The target, a DUF982 domain-containing protein from Rhizobium (possibly a single domain of it): MFRYNSRDFQTVLLVFNGTTLKIRTLVDAAEALLSQWPDEDGEEYVVAVKKCLDAIMGVAPANQARQALVAAAKEAGMRVISLAHDAEAGLDHEQNAA

The starting binder, a nanobody: QVQLQESGGGLVQPGGSLRLSCAASGRTSSIKVMGWFRQAPGKGREFVASIIIVVDNIDYTDSVKGRFTISRDNAKNTMYLQMNNLKPEDTATYYCARISFYDLVSGDYGKAHWGQGTQVTVSS

In silico complex, binder last:
Amino acid sequence: MFRYNSRDFQTVLLVFNGTTLKIRTLVDAAEALLSQWPDEDGEEYVVAVKKCLDAIMGVAPANQARQALVAAAKEAGMRVISLAHDAEAGLDHEQNAA
Amino acid sequence: QVQLQESGGGLVQPGGSLRLSCAASGRTSSIKVMGWFRQAPGKGREFVASIIIVVDNIDYTDSVKGRFTISRDNAKNTMYLQMNNLKPEDTATYYCARISFYDLVSGDYGKAHWGQGTQVTVSS
Repeated sequence: MFRYNSRDFQTVLLVFNGTTLKIRTLVDAAEALLSQWPDEDGEEYVVAVKKCLDAIMGVAPANQARQALVAAAKEAGMRVISLAHDAEAGLDHEQNAA
Repeated sequence: QVQLQESGGGLVQPGGSLRLSCAASGRTSSIKVMGWFRQAPGKGREFVASIIIVVDNIDYTDSVKGRFTISRDNAKNTMYLQMNNLKPEDTATYYCARISFYDLVSGDYGKAHWGQGTQVTVSS
């Protein structure tokens, strides 16, 4: 049985085919890879799944999982956007209204 | 939709072995995480084993470690559970399931997609 061990990492947006995935945690990363990925044949995809699972289990650093996720996203032809940078540049009204 | 069909259950003596099969059909490309569960009479359904298919990441509940082995035949879309050294407490209806990774992490299988179940009885 998996012991839940979610670790935060710097948020990233993955953009493909009009779809945007917001990845805020290791568990978000693993779920995106396992449920929403467009091309599951790549070498980087398999590496990313393994690195995310290792990080969730606490046996590898979260930043290595994020780097592997970004590599898999590029392999799959996705655009990768750092949410903290792009989100603050693009979001002014709704953040203030909250 | 995905359909799951278990088989291979039966009556065995303590110490015996059985091999359960779970054949998947339908939209099998959507299956990323699968598990074996069991339910004894009057009890809730409990986790036995899981596999995250793309990386062969396998986990077992403690009471079956070393006795049960999960495996797959990708060409047949079939998952197996080899059960060795069976004990009376292993008596249950065994279910295979397609689950999400979130289900596996939370331990909440309310949205799982279940097979019909196969009976395993371990008795003298």

The site was a largely helical surface of the target. Its nonpolar residues, including Val27, Leu34, Val49 and Leu53, were bordered by the acidic Asp28, Glu31, Asp39 and Glu40. The nanobody approached with all three binding loops: Lys32 from CDR1, Ile52, Val54 and Val55 from CDR2, and Phe101 and Tyr102 from CDR3 were among the residues in contact. Numbering runs sequentially along each chain and follows no antibody scheme.

All structures and changes in binding came from computation, not experiment. Each round edited the best design so far, called the parent sequence, and was compared with it.

## Round 1: Asn57Leu

Asn57Leu, in CDR2, was predicted to be tolerated, ranking about level with the parent sequence. Asparagine lay against the target's Phe2 and Leu53, and leucine kept these contacts while also reaching Met57. A hydrocarbon side chain suits such neighbours, but the added contact brought no clear benefit, and Asn57 stayed.

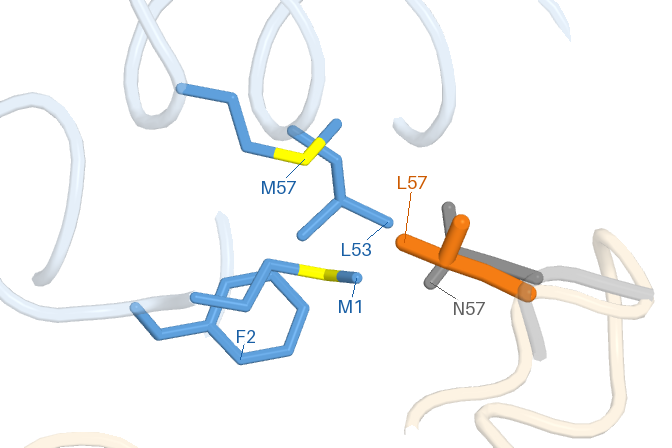
Asn57Leu beside the target's Phe2, Leu53 and Met57, with the old side chain in gray, the new one in orange and target residues in blue. In every panel, a dashed line is a polar contact in that particular model; only those that persist from model to model count as bonds in the text.

## Round 2: Ile52Thr

Ile52Thr ranked far worse. This CDR2 isoleucine had rested against the target's Phe2, Leu34 and Leu53, and with threonine no reliable bound structure emerged. Threonine is also branched, but it is smaller and carries a hydroxyl, so it probably filled less space while bringing a polar group into oily surroundings. The edit was dropped.

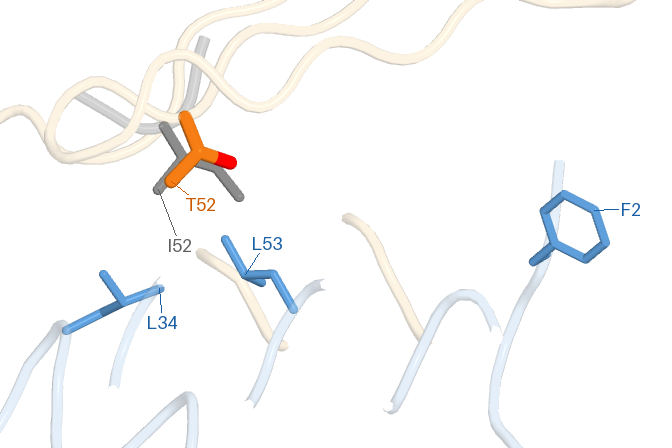
Ile52Thr with the target's Phe2, Leu34 and Leu53.

## Round 3: Lys32Tyr

The CDR1 edit Lys32Tyr was predicted to be severely damaging. Lysine had lain against the target's Leu34 and formed a salt bridge with Glu40, whereas the variant could not be placed with confidence. A rigid, neutral ring probably could not replace a flexible chain with a charged tip. Lys32 remained.

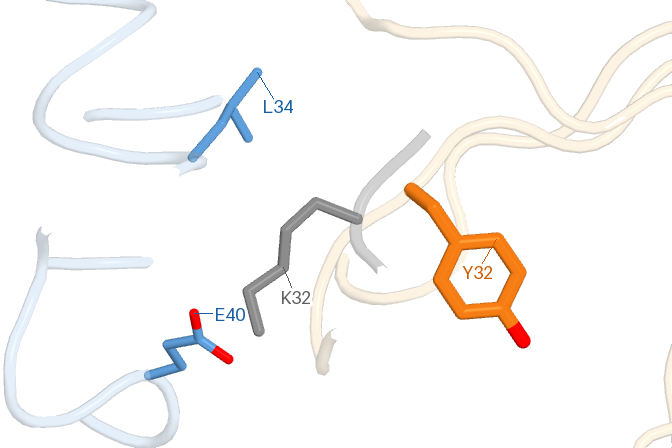
Lys32Tyr near the target's Leu34 and Glu40.

## Round 4: Phe101Tyr

Phe101Tyr, in CDR3, was predicted to be advantageous. Both rings covered the same nonpolar patch on the target, formed by Val27, Ala30, Leu34, Leu53 and Ile56. With tyrosine, the binder's backbone at this position also hydrogen-bonded to the target's Glu31, and the binder's Val33 came against Leu34. The added hydroxyl had no identified partner, so the gain may have come from a subtle reseating of the loops. This variant became the parent sequence.

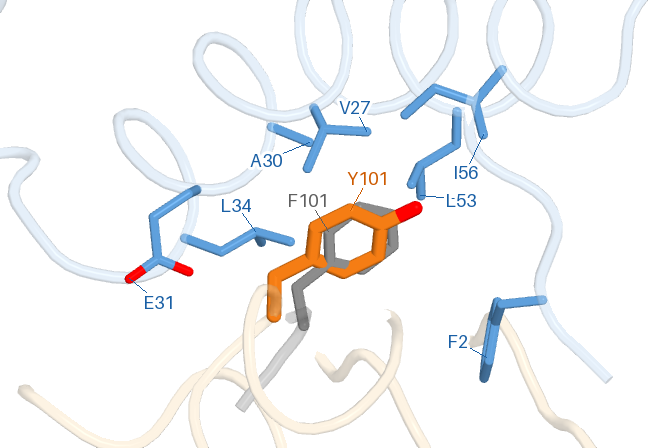
Phe101Tyr among the target's Val27, Ala30, Glu31, Leu34, Leu53 and Ile56.

## Round 5: Val54Asp

With Val54Asp, the design ranked far worse. The CDR2 valine had sat against the target's Tyr45 and Val49, and aspartate left the binding arrangement uncertain. Burying a carboxylate against nonpolar groups means stripping away its water with little in return, a likely reason to keep Val54.

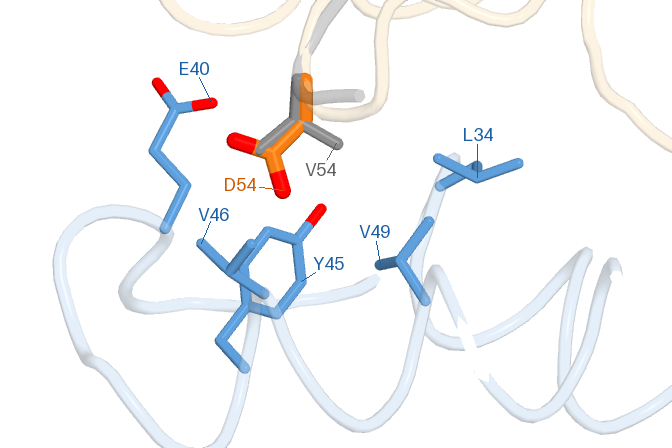
Val54Asp laid onto the earlier design's pose, near the target's Tyr45, Val46 and Val49.

## Round 6: Asp59Trp/Tyr101His/Val105Phe

The combination Asp59Trp/Tyr101His/Val105Phe was predicted to be highly damaging. In the parent sequence, Asp59 of CDR2 had no persistent target contact, Val105 of CDR3 only grazed the target's Val27, and Tyr101 covered the nonpolar patch. The variant gave no dependable complex. Histidine's smaller, more polar ring may have suited the patch poorly, or the bulky additions may have crowded the interface. The edits could not be judged separately, and none was kept.

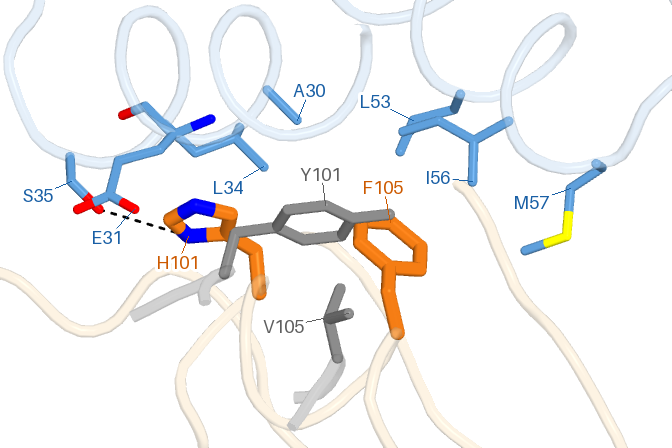
Tyr101His and Val105Phe, with the target's Ala30, Glu31, Leu34, Leu53 and Ile56.

## Round 7: Val54Pro

Val54Pro ranked far below the parent sequence and was discarded. Proline still touched the target's Tyr45, but it lost valine's contact with Val49, and the binder shifted on the target. Proline is nonpolar but constrains the backbone. Together with the aspartate result, this suggested that the position needed both nonpolar character and a suitable shape.

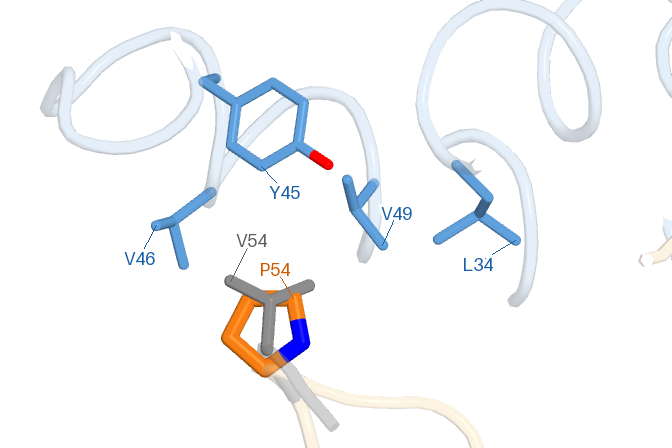
Val54Pro beside the target's Tyr45, Val46 and Val49.

## Round 8: Val105Ala

The prediction for Val105Ala was severe damage. Valine had only brushed the target's Val27, yet with alanine no convincing complex formed. So faint a contact did not explain the result. Valine may instead have supported the shape of CDR3, and it was retained.

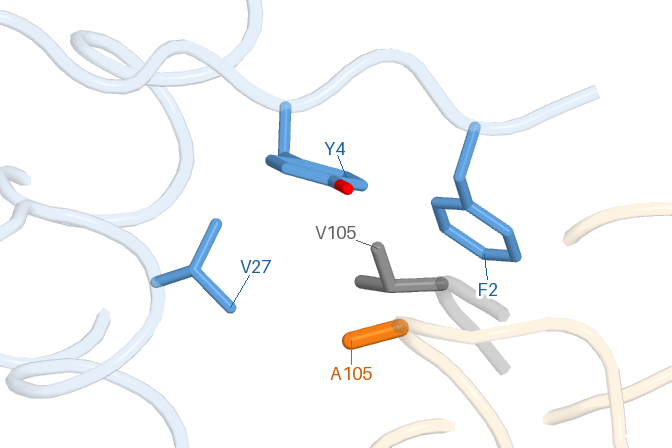
Val105Ala laid onto the earlier design's pose, with the target's Phe2, Tyr4 and Val27.

## Round 9: Tyr102Asn

Tyr102Asn, in CDR3, ranked worse. Tyrosine had lain across the target's Val27, Asp28 and Glu31, hydrogen-bonding to Asp28 and, through its backbone, to Glu31. Asparagine kept only the interactions with Glu31, apparently being too short to reach the rest. A new contact between the binder's Val105 and the target's Phe2 did not compensate, and the edit was dropped.

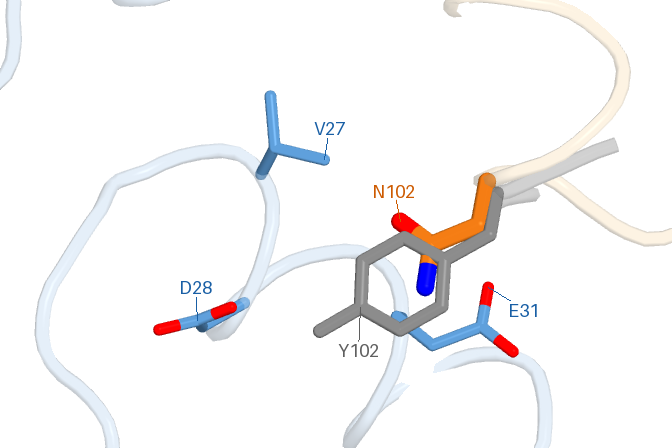
Tyr102Asn with the target's Val27, Asp28 and Glu31.

## Round 10: Lys32Arg/Asp59Phe/Val105Phe

Together, Lys32Arg/Asp59Phe/Val105Phe ranked far worse. In this parent sequence, Lys32 rested on the target's Leu34, while Asp59 and Val105 made little or no contact. The variant had no trustworthy bound structure. As in round 6, aromatic rings had entered positions 59 and 105, which made crowding a plausible explanation, though no single edit could be blamed. All were discarded.

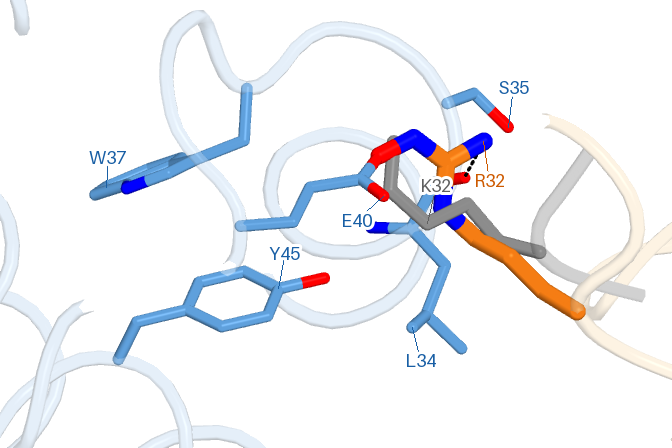
Lys32Arg near the target's Leu34, Trp37, Glu40 and Tyr45.

## Round 11: Lys32His

Lys32His was predicted to be damaging. Histidine preserved lysine's contact with the target's Leu34 and also touched and hydrogen-bonded to Glu40, so the contacts alone did not account for the decline. Being shorter and mostly uncharged, it may have complemented this acidic edge less well. Lysine stayed.

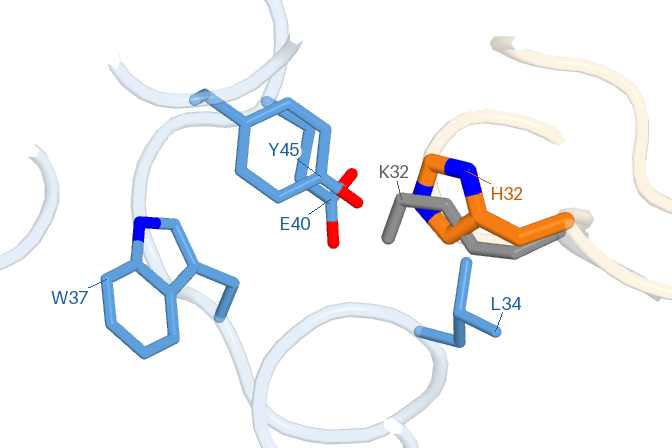
Lys32His with the target's Leu34, Trp37 and Glu40.

## Round 12: Tyr102Arg

Tyr102Arg ranked better. Like tyrosine, arginine lay against the target's Val27 and Glu31 and made the backbone hydrogen bond to Glu31, but it replaced the hydrogen bond to Asp28 with a salt bridge. It had the reach that asparagine lacked, plus a charge suited to its acidic neighbours. This apparently outweighed the loss of contact between the binder's Val33 and the target's Leu34, and Arg102 was carried forward.

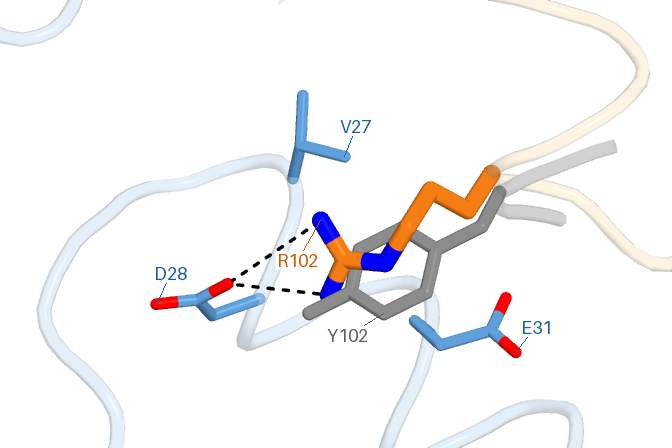
Tyr102Arg beside the target's Val27, Asp28 and Glu31.

## Round 13: Val55Leu

The CDR2 edit Val55Leu ranked worse than the parent sequence. Valine and leucine both lay against the target's Val49 and Lys50, so the longer side chain found no new partner. The contacts offered no clear reason for the decline, and the edit was not adopted here.

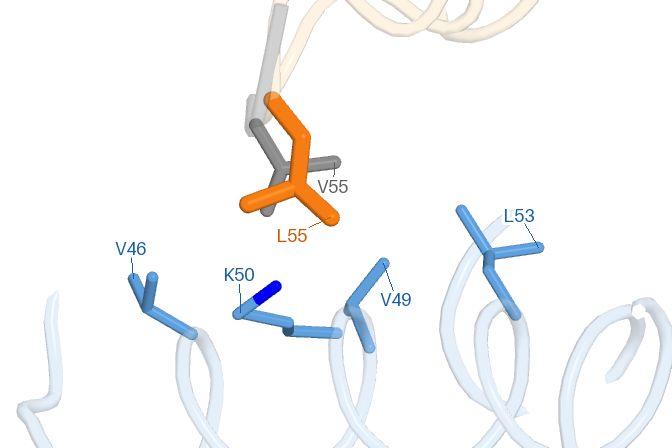
Val55Leu near the target's Val49 and Lys50.

## Round 14: Lys32Arg/Val33Ile/Val55Leu

Lys32Arg/Val33Ile/Val55Leu was predicted to be advantageous. In this parent sequence, Lys32 touched the target's Leu34 and formed a salt bridge with Glu40. Arginine kept the Leu34 contact but hydrogen-bonded instead to the backbone of Trp37 and Pro38 in a target loop, a task suited to its broad, donor-rich tip. Ile33 settled against Leu34, which valine had only grazed, and Leu55 stayed against Val49 and Lys50.

Elsewhere, the binder's Ser29 gained a hydrogen bond to the target's Asp39, and the backbone of Tyr101 gained one to the target's Ser35. The binder's Ile52 and Asn57 lost touch with Leu53. Because Val55Leu alone had ranked worse, the CDR1 pair was the likelier source of the gain, although neither member was isolated and the edits may have cooperated. All three entered the parent sequence.

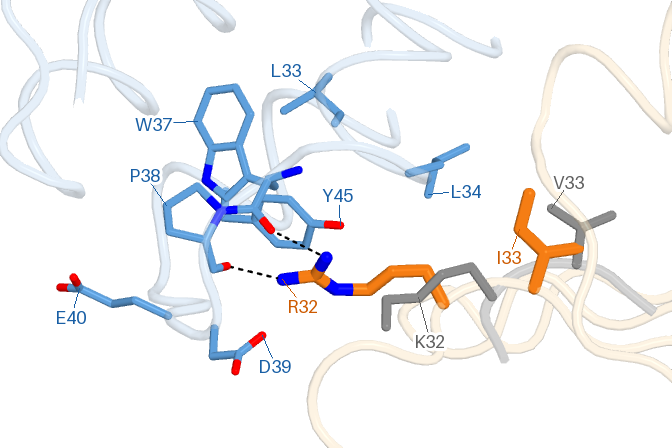
Lys32Arg and Val33Ile with the target's Leu34, Trp37, Pro38, Asp39 and Glu40.

## Round 15: Arg32Ala

Arg32Ala was predicted to be severely damaging, and the binder could no longer be positioned reliably. A methyl group could hardly reproduce arginine's contact with the target's Leu34, and it could not hydrogen-bond to the backbone of Trp37 and Pro38. This supported the importance of a long side chain here, without showing how arginine alone compared with lysine. Arg32 was kept.

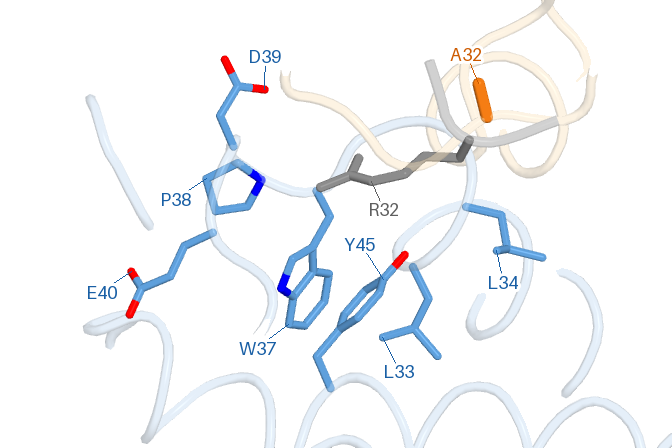
Arg32Ala laid onto the earlier design's pose, near the target's Leu34, Trp37 and Pro38.

## Round 16: Ser100Asp

With Ser100Asp, in CDR3, the design ranked worse. Serine had only skimmed the target's Glu31 and Ser35. Aspartate rested against Ser35 but brought a negative charge close to Glu31, and repulsion was the likely cost. The binder's Ser29 also lost Asp39, and Arg32 lost its bond to Pro38. A salt bridge from Arg32 to the target's Glu40 and renewed contact between the binder's Ile52 and Leu53 did not make up the difference, so Ser100 remained.

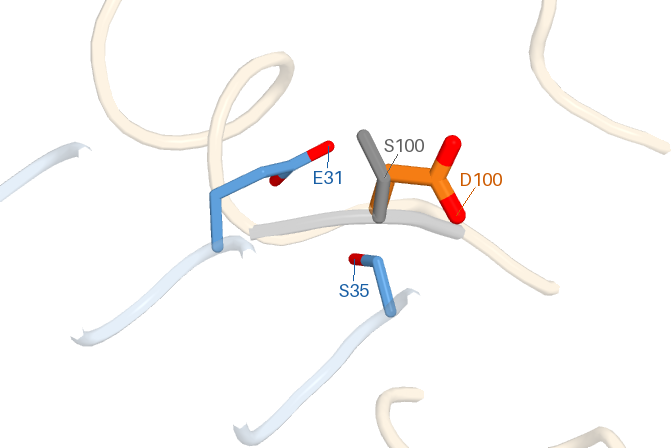
Ser100Asp beside the target's Glu31 and Ser35.

## Round 17: Arg27Lys/Arg32Leu/Leu55Ser

The set Arg27Lys/Arg32Leu/Leu55Ser ranked far worse and was discarded. In the parent sequence, Arg27 of CDR1 formed a salt bridge with the target's Asp39, Arg32 bonded to the target's loop, and Leu55 lay against Val49 and Lys50. The variant gave no credible complex. Leucine's inability to donate side-chain hydrogen bonds at position 32 fitted the alanine result, but the shorter residue at 27 or the lost nonpolar surface at 55 could also have contributed.

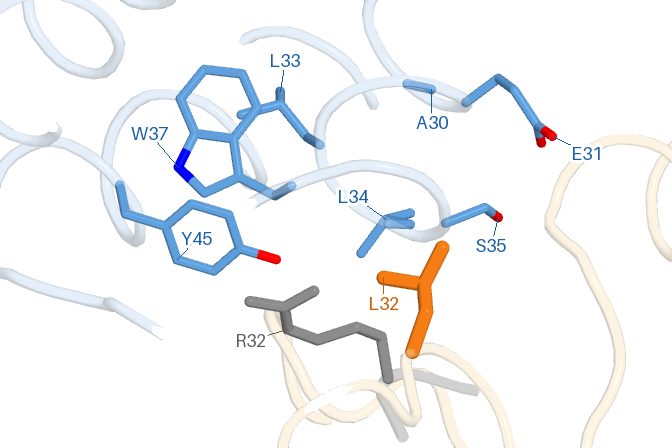
Arg32Leu laid onto the earlier design's pose, with the target's Leu34, Ser35 and Trp37.

## The final design

The best design was the variant from round 14: QVQLQESGGGLVQPGGSLRLSCAASGRTSSIRIMGWFRQAPGKGREFVASIIIVLDNIDYTDSVKGRFTISRDNAKNTMYLQMNNLKPEDTATYYCARISYRDLVSGDYGKAHWGQGTQVTVSS

It differed from the start by Lys32Arg/Val33Ile/Val55Leu/Phe101Tyr/Tyr102Arg. It ranked far better than the starting nanobody, and its interface was predicted with confidence.

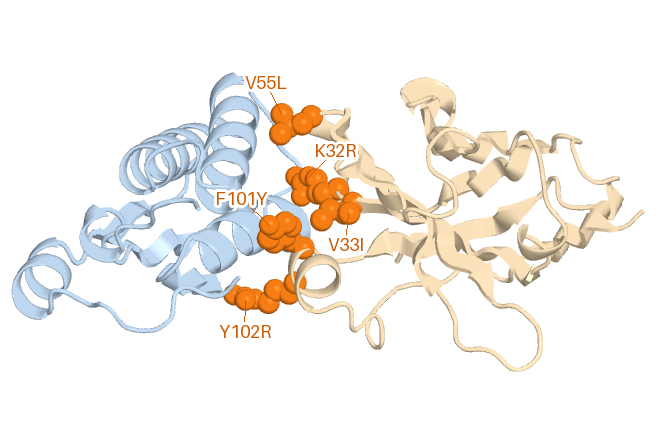
The whole final complex, with the target in pale blue, the binder in pale orange and the side chains that differ from the start as orange spheres.

## What this target wants from a binder

The predictions favored a nonpolar centre. Binder position 101 carried an aromatic ring, with tyrosine preferred to phenylalanine, over the target's Val27, Ala30, Leu34, Leu53 and Ile56. Ile52 and Ile33 lay against the target's Leu34, and Val54 against Tyr45, Val46 and Val49. Leucine at binder position 55 was favored only together with the CDR1 edits.

Around that centre, the predictions favored long, positively charged side chains: Arg102 pairing with the target's Asp28, and Arg32 crossing Leu34 to reach the backbone of Trp37 and Pro38. The binder's Arg27 and Ser29 also engaged the target's Asp39, though neither was tested alone.

The predictions argued against threonine at binder position 52, aspartate or proline at 54, short or ring-shaped side chains at 32, a short side chain at 102, and negative charge at 100. They also favored leaving Val105 intact despite its slight contact, while aromatic rings at 59 and 105 remained suspect, having been tried only in combination.